# Substitutions in a minibinder against the ribonuclease VapC

The target was the bacterial ribonuclease VapC, and the starting design was an 85-residue minibinder.

Target sequence: MAGILLDTSALYAIADRDDKWHKGMVDAVGGRAGDRIVPVSVLVESCYLVSTYLGVAAERRLVRAVIGGDFLLEGLNLRDLERAEAVLQKYADANIGFVDASIVAVAERLKVRTIATTDRRHFQLFRPKHCSTFELLP

Starting design: VLSEEEEDEKEFKEFLREAAYEDARNPLSPEVPSFIKELRANPAIRKEFLKLARERRASSSSSSSSAGSPSAILLKGIKVFMPNQ

In silico complex, binder last:
Amino acid sequence: MAGILLDTSALYAIADRDDKWHKGMVDAVGGRAGDRIVPVSVLVESCYLVSTYLGVAAERRLVRAVIGGDFLLEGLNLRDLERAEAVLQKYADANIGFVDASIVAVAERLKVRTIATTDRRHFQLFRPKHCSTFELLP
Amino acid sequence: VLSEEEEDEKEFKEFLREAAYEDARNPLSPEVPSFIKELRANPAIRKEFLKLARERRASSSSSSSSAGSPSAILLKGIKVFMPNQ
Repeated sequence: MAGILLDTSALYAIADRDDKWHKGMVDAVGGRAGDRIVPVSVLVESCYLVSTYLGVAAERRLVRAVIGGDFLLEGLNLRDLERAEAVLQKYADANIGFVDASIVAVAERLKVRTIATTDRRHFQLFRPKHCSTFELLP
Repeated sequence: VLSEEEEDEKEFKEFLREAAYEDARNPLSPEVPSFIKELRANPAIRKEFLKLARERRASSSSSSSSAGSPSAILLKGIKVFMPNQ
């Protein structure tokens, strides 16, 4: 399936024009065909960081961008949670959290191979069920 | 050439970006979000906080020292600027 899953670091970089990753992330994500998918877990975490460090106006702009269709919001079902738990167990030594595990689960369900992230070290470790490794943007 | 005020604003934004990345990986103390909001709202406190941050980072000559991390600097700032928190 064509598409890009965004993690929290990607959304933060997009929201903060002064972030060193901003231009590269906007260009890489904007240059690809297909949906720009945001799991609801990622949106919640992103809103916390954006409101705290960039302010409430930036948080409202992020939420409005999702409402306006710049990103496709993807929920989590119980099968995603079962898979995320298994991912947390499999990678217990890698200091990953639920949000990262939920991205893996959604990627597998949607057959998405591409993750937008500034944290390549975490995502390089994953060996999902639907592809050998993730393609990482930028 | 940036003015002193513009340089302080740039430095503050860079500090906050580092703090956000640290928070994302290792949640910070619950007092930190409200202190950050105060720093964003109050230029006088922000200016003094930046002096504290420069001092702490200058005295931290080793990358193994956690005293120069955003969380350590923010916790020190809370004690100095918000003593009854």

The binder sat on the target mainly through its first helix. There, Leu16, Ala19, Ala20 and Asp23 gathered around target Tyr53, while Lys13, Arg17 and Tyr21 reached a loop carrying target Asp18 and Asp19. Binder Arg25 formed a salt bridge with target Asp119. From the second helix, Pro33 and Ile36 rested against target Thr52.

All structures and binding effects described here were computed, and none has been tested by experiment. Each candidate was made from the best design so far and compared with it.

## 1. Asp23 to His

Binder Asp23, in the first helix, hydrogen-bonded to target Tyr48 and Tyr53 and lay against both, as well as Leu49. The substitution sent predicted binding sharply downward, and the starting design was retained. No reliable bound arrangement emerged. A bulkier ring probably could not reproduce the way the compact carboxylate accepted hydrogen bonds from the tyrosines.

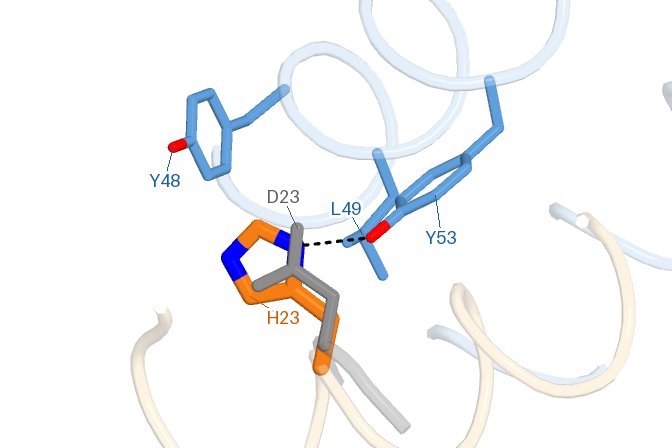
Asp23 to His beside target Tyr48, Leu49 and Tyr53, with the old side chain in gray, the new one in orange and target residues in blue. These views use one predicted model apiece and draw its polar contacts as dashes; the description keeps to bonds found in a majority of the models.

## 2. Ala24 to Met

Binder Ala24, next along the helix, only grazed target Leu49. With methionine there, the binder's predicted hold tightened, and this became the best design so far. Met24 packed against target Ser9, Tyr12 and Leu49, and binder Tyr21 gained packing on target Asp19. The long, flexible side chain probably filled space that alanine had left empty.

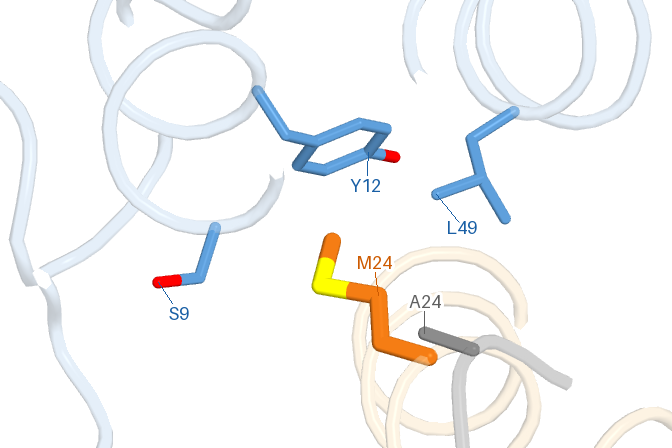
Ala24 to Met, with target Ser9, Tyr12 and Leu49.

## 3. Arg57 to Lys

Binder Arg57, in the third helix, had no lasting contact with the target. Following the substitution, the complex showed essentially unchanged predicted binding, and arginine stayed. Lysine also remained clear of the target, so exchanging one positive side chain for another likely mattered little.

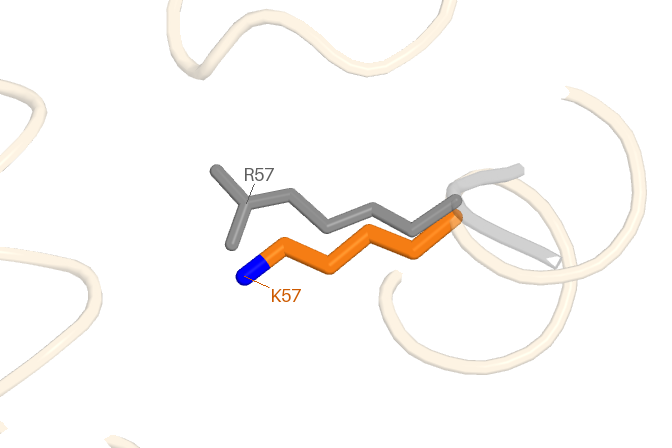
Arg57 to Lys, with no target residue near enough to draw.

## 4. Tyr21 to Lys

Binder Tyr21, in the first helix, packed against target Tyr12 and Asp19 and hydrogen-bonded to the latter. Predicted binding moved downward with lysine, which was not kept. Those contacts disappeared, and the new positive charge lay near target Lys20. Both the missing ring and charge repulsion may have contributed.

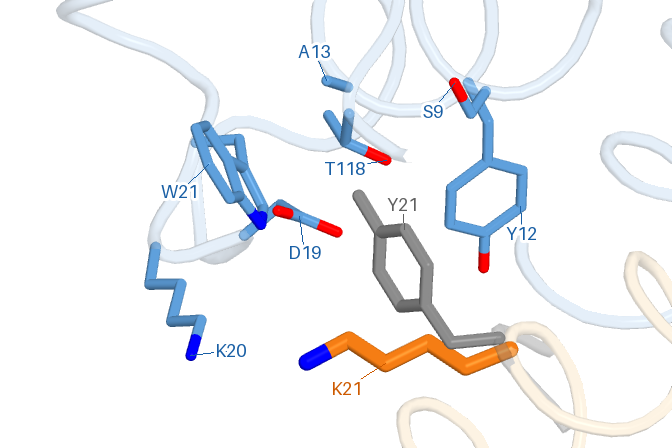
Tyr21 to Lys, with target residues including Tyr12, Asp19 and Lys20.

## 5. Leu16 to Tyr

Binder Leu16, in the first helix, rested on target Tyr53. With tyrosine in its place, the modeled hold loosened greatly, and the candidate was dropped. The binder could not be placed with confidence, perhaps because a long, rigid ring did not fit where leucine had.

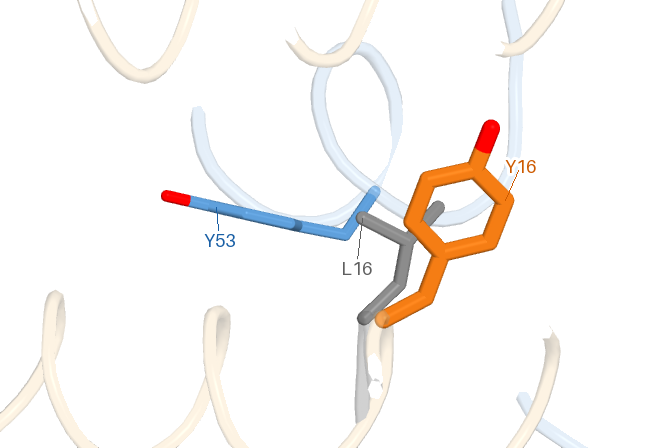
Leu16 to Tyr, next to target Tyr53.

## 6. Tyr21 to Trp

Binder Tyr21 bridged target Tyr12 and Asp19. Following its replacement by tryptophan, the complex showed severely impaired predicted binding, so tyrosine remained. The new ring lay against target Lys20 and Trp21 instead, without the hydrogen bond to Asp19, and binder Leu16 lost its packing on target Tyr53. The larger ring seems to have disturbed how the helix was seated.

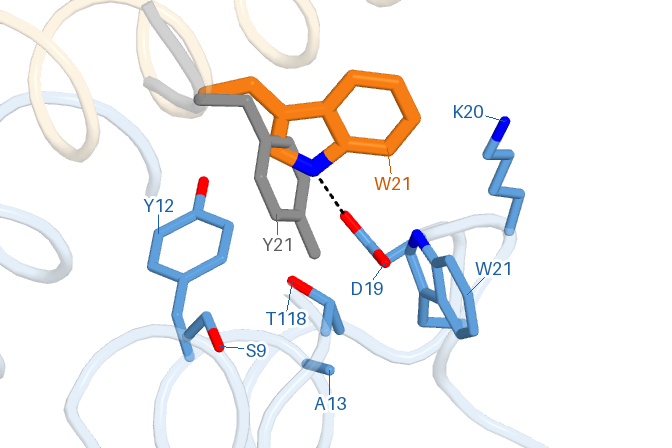
Tyr21 to Trp, with target residues including Tyr12, Asp19, Lys20 and Trp21.

## 7. Arg17 to His

Binder Arg17, in the first helix, formed a salt bridge with target Asp16, hydrogen-bonded to the backbone of Asp18, and packed against Asp18 and Asp19. Predicted binding had no clear direction with histidine, which was not adopted. His17 merely brushed target Asp19, while binder Tyr21 gained contact with target Trp21. Arginine's contacts may have been worth less than they appeared, as exposed salt bridges compete with water.

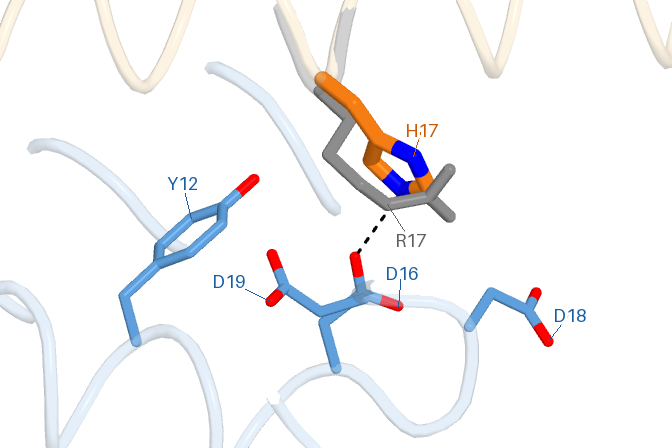
Arg17 to His, with target Tyr12, Asp16, Asp18 and Asp19.

## 8. Ala20 to Glu

Binder Ala20, in the first helix, nestled against target Tyr12 and Tyr53. With glutamate, the predicted hold loosened drastically, and alanine was kept. No dependable model of the complex resulted. A long, charged side chain was probably hard to accommodate between the aromatic rings.

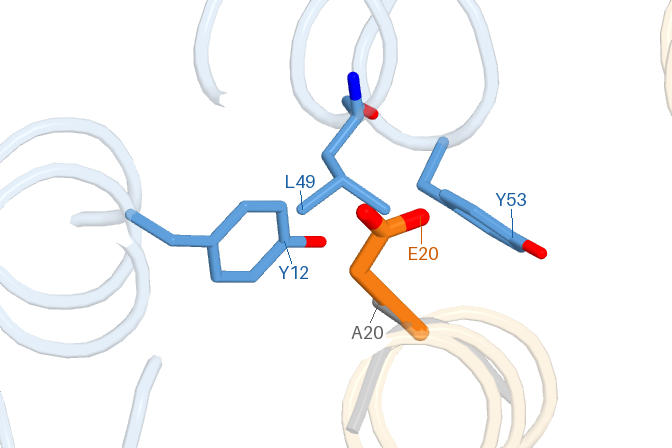
Ala20 to Glu, laid onto the earlier design's pose, with target Tyr12, Leu49 and Tyr53.

## 9. Ala20 to Ser

This substitution added a hydroxyl to binder Ala20, beside target Tyr12 and Tyr53. The complex then showed greatly impaired predicted binding, and the candidate was set aside. Ser20 still touched both tyrosines, but binder Tyr21 lost its packing on target Tyr12 and Asp19. Even a small polar group may have been costly in this snug spot.

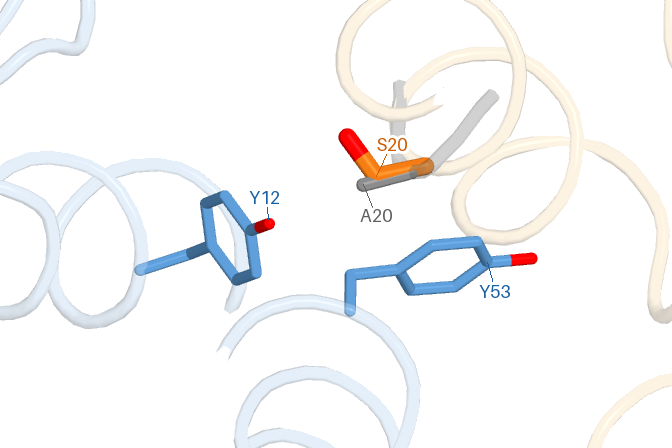
Ala20 to Ser, with target Tyr12 and Tyr53.

## 10. Ile36 to Pro

Binder Ile36, in the second helix, packed against target Thr52 and Tyr53. Proline took predicted binding steeply downward and was rejected. The binder's position became uncertain. Proline lacks the backbone NH needed for helical hydrogen bonding, so it may have distorted the helix as well as removing isoleucine's nonpolar bulk.

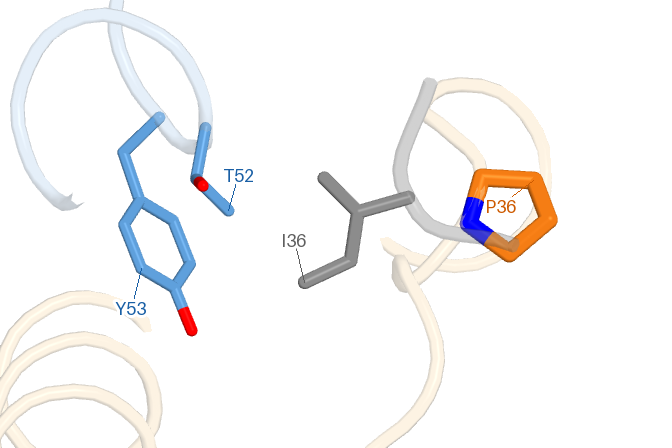
Ile36 to Pro, with target Thr52 and Tyr53.

## 11. Arg40 to Glu

Binder Arg40, a turn farther along, lightly touched target Ser51, Thr52, Tyr53 and Gly55. With glutamate, the computed hold loosened, so arginine stayed. Glu40 made no persistent contact. Binder Pro33 gained packing on target Thr52 while binder Ile36 lost it, and binder Arg17 lost its hydrogen bond to target Asp18. A positive charge may suit this spot because backbone carbonyls are exposed at the end of the target helix.

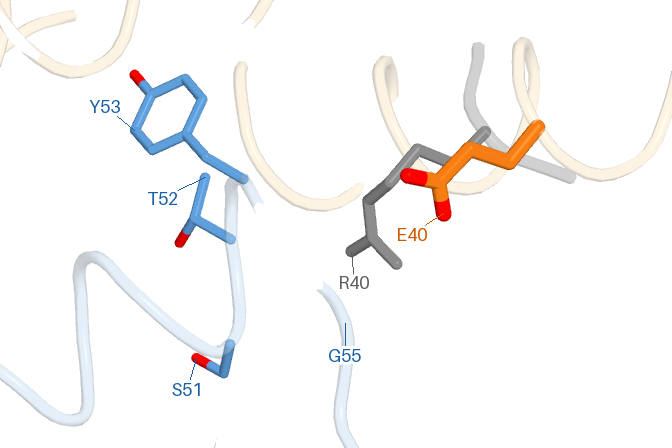
Arg40 to Glu, with target Ser51, Thr52, Tyr53 and Gly55.

## 12. Asp23 to Ala

Binder Asp23 linked target Tyr48 and Tyr53 through hydrogen bonds. Following the change to alanine, the complex showed far weaker predicted binding, and aspartate was retained. Modeling gave no trustworthy placement. Since alanine adds no bulk, the loss of the carboxylate was the likely cause.

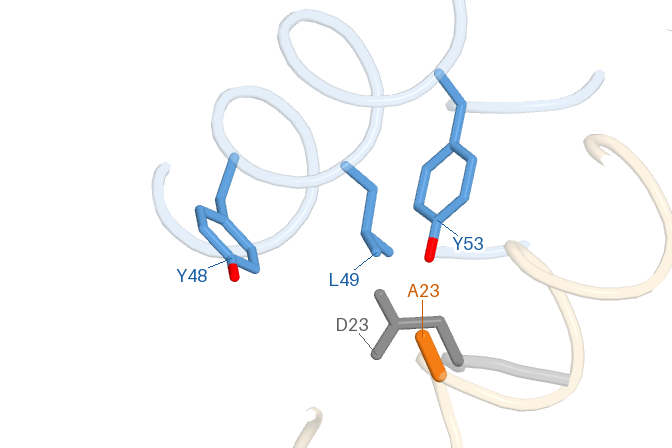
Asp23 to Ala, with target Tyr48, Leu49 and Tyr53.

## 13. Asp23 to Leu

Besides its hydrogen bonds, binder Asp23 packed against target Tyr48, Leu49 and Tyr53. With leucine, the direction of predicted binding was strongly downward, and the candidate was discarded. Again there was no convincing bound structure. Leucine has a similar branched shape but no polar tip, suggesting that packing could not replace the hydrogen bonds.

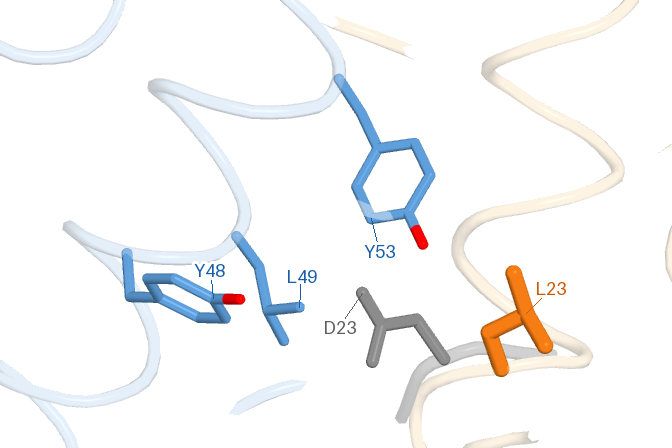
Asp23 to Leu, with target Tyr48, Leu49 and Tyr53.

## 14. Arg17 to Asn

Binder Arg17 stretched along target Asp16, Asp18 and Asp19. With asparagine, the predicted hold tightened, and the substitution joined Met24 in the best design so far. Asn17 gave up the salt bridge and hydrogen-bonded to target Asp19. A short amide may make that bond with less loss of flexibility than arginine incurs, whereas histidine had made no such bond.

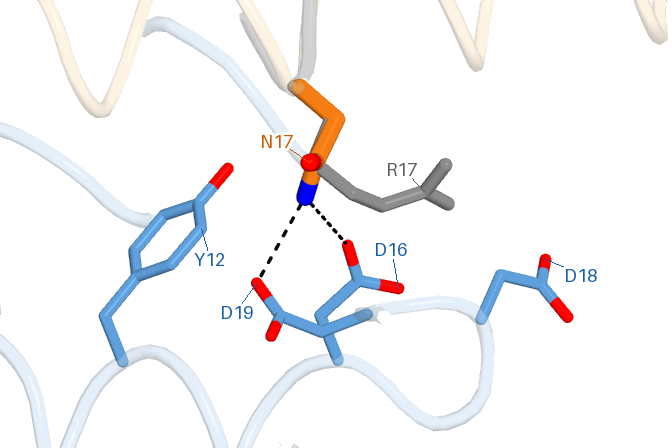
Arg17 to Asn, with target Tyr12, Asp16, Asp18 and Asp19.

## 15. Leu28 to Met

Binder Leu28, in the loop between the first two helices, just reached target Tyr53. Following the substitution, the complex showed improved predicted binding, and Met28 was carried forward with Asn17 and Met24. Methionine touched Tyr53 just as lightly, so the contacts did not explain the gain.

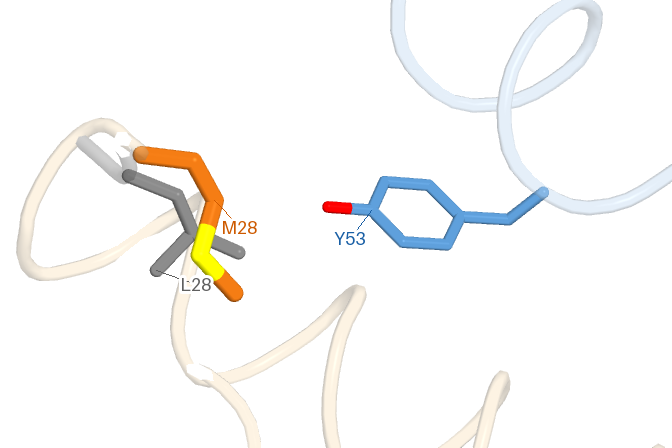
Leu28 to Met, near target Tyr53.

## 16. Leu16 to Tyr

This substitution was repeated with Asn17 and Met28 present and binder Leu16 still resting on target Tyr53. Predicted binding went sharply downward, and leucine stayed. Tyr16 only skimmed Tyr53, although binder Arg40 gained a hydrogen bond to that residue's backbone. The ring apparently could not match leucine's close fit.

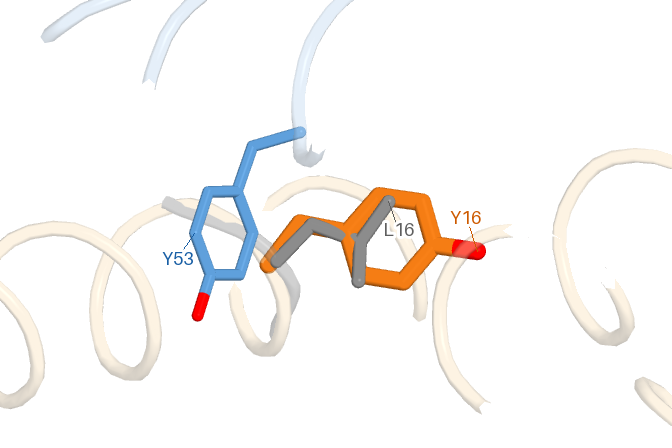
Leu16 to Tyr in the updated design, with target Tyr53.

## 17. Ala20 to Val

Binder Ala20 sat against target Tyr12 and Tyr53. With valine, the modeled hold loosened greatly, and the candidate was not kept. Val20 touched both rings, but the binder shifted. Its Leu16 and Ala19 left target Tyr53, and its Tyr21 left target Tyr12. Binder Met24 and Pro33 now met Tyr53, and binder Lys13 packed against target Asp18. Together with glutamate and serine, this suggested room for little more than a methyl group.

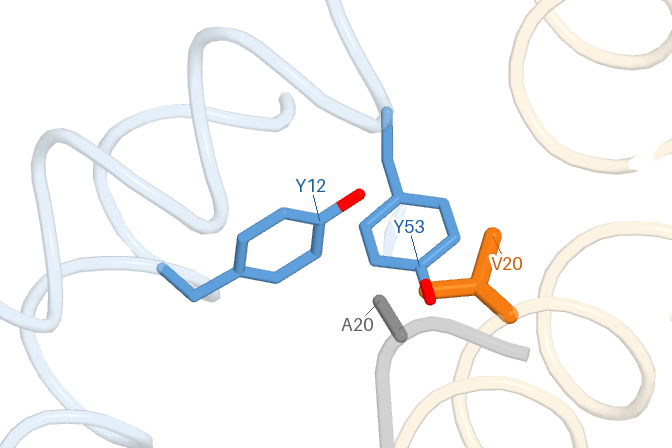
Ala20 to Val, with target Tyr12 and Tyr53.

## 18. Tyr21 to Phe

Binder Tyr21 now packed against target Tyr12, Asp19 and Trp21 and still hydrogen-bonded to Asp19. Following the change to phenylalanine, the complex showed impaired predicted binding, so tyrosine was retained. Phe21 touched target Ser9, Tyr12 and Asp19 but lost the Trp21 contact and the hydrogen bond. The hydroxyl therefore seemed to matter, consistent with lysine and tryptophan also missing that bond.

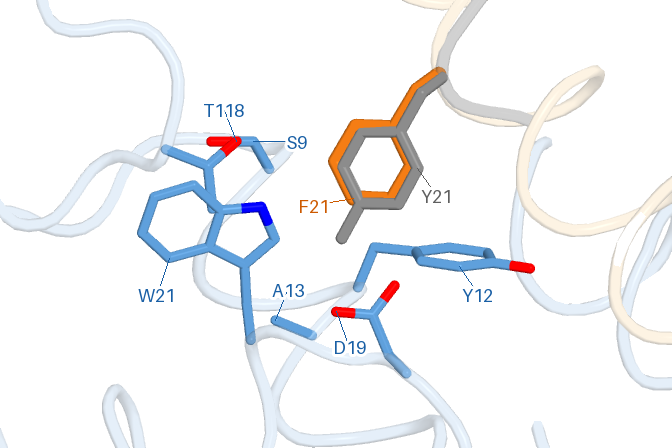
Tyr21 to Phe, with target residues including Ser9, Tyr12, Asp19 and Trp21.

## 19. Leu16 to Trp

Binder Leu16 lay against target Tyr53. Tryptophan drove predicted binding far downward and was not adopted. No credible docked position was found. As with tyrosine, a large aromatic ring probably fitted this site poorly.

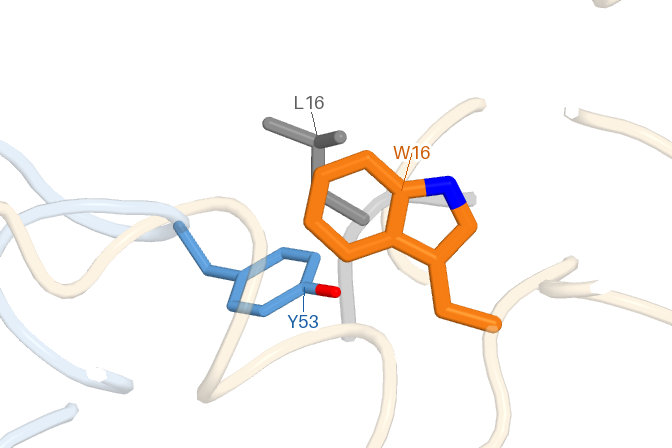
Leu16 to Trp, laid onto the earlier design's pose, with target Tyr53.

## The resulting design

Candidate 15 was the best overall, combining Arg17 to Asn, Ala24 to Met and Leu28 to Met. It was predicted to bind far better than the starting design, with a confidently modeled interface.

Final sequence: VLSEEEEDEKEFKEFLNEAAYEDMRNPMSPEVPSFIKELRANPAIRKEFLKLARERRASSSSSSSSAGSPSAILLKGIKVFMPNQ

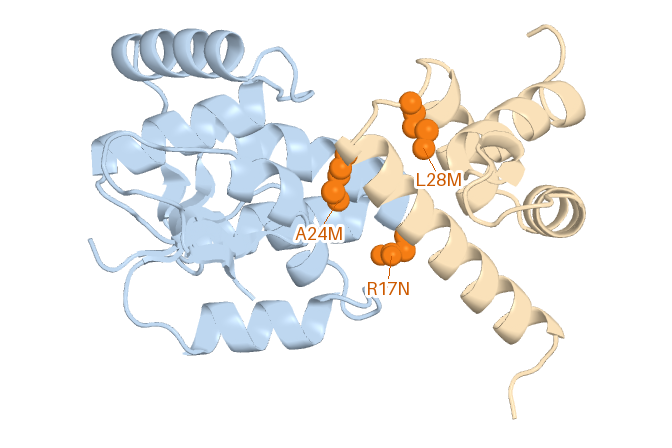
The final complex, with the target in pale blue, the binder in pale orange and side chains that differ from the start as orange spheres.

## What this target wants from a binder

The predictions favor a close fit around target Tyr53, Tyr12 and Tyr48. On the binder, that means leucine at 16, alanine at 20, a hydrogen-bonding aspartate at 23, and methionine at 24 reaching target Ser9, Tyr12 and Leu49. At target Asp19, they favor neutral hydrogen-bond donors: binder Asn17 and Tyr21.

The binder's second helix supports this fit, with Ile36 against target Thr52 and Tyr53 and Arg40 hydrogen-bonded to the backbone of target Leu54. Binder Met28 is also favored, for unclear reasons. Binder Ala19 and Pro33 pack against target Tyr53 and Tyr48, respectively, but were never varied.

The predictions argue against large aromatics at binder position 16, added bulk or polarity at 20, proline at 36 and a negative charge at 40. They also argue against giving up the tyrosine at 21 or the carboxylate at 23.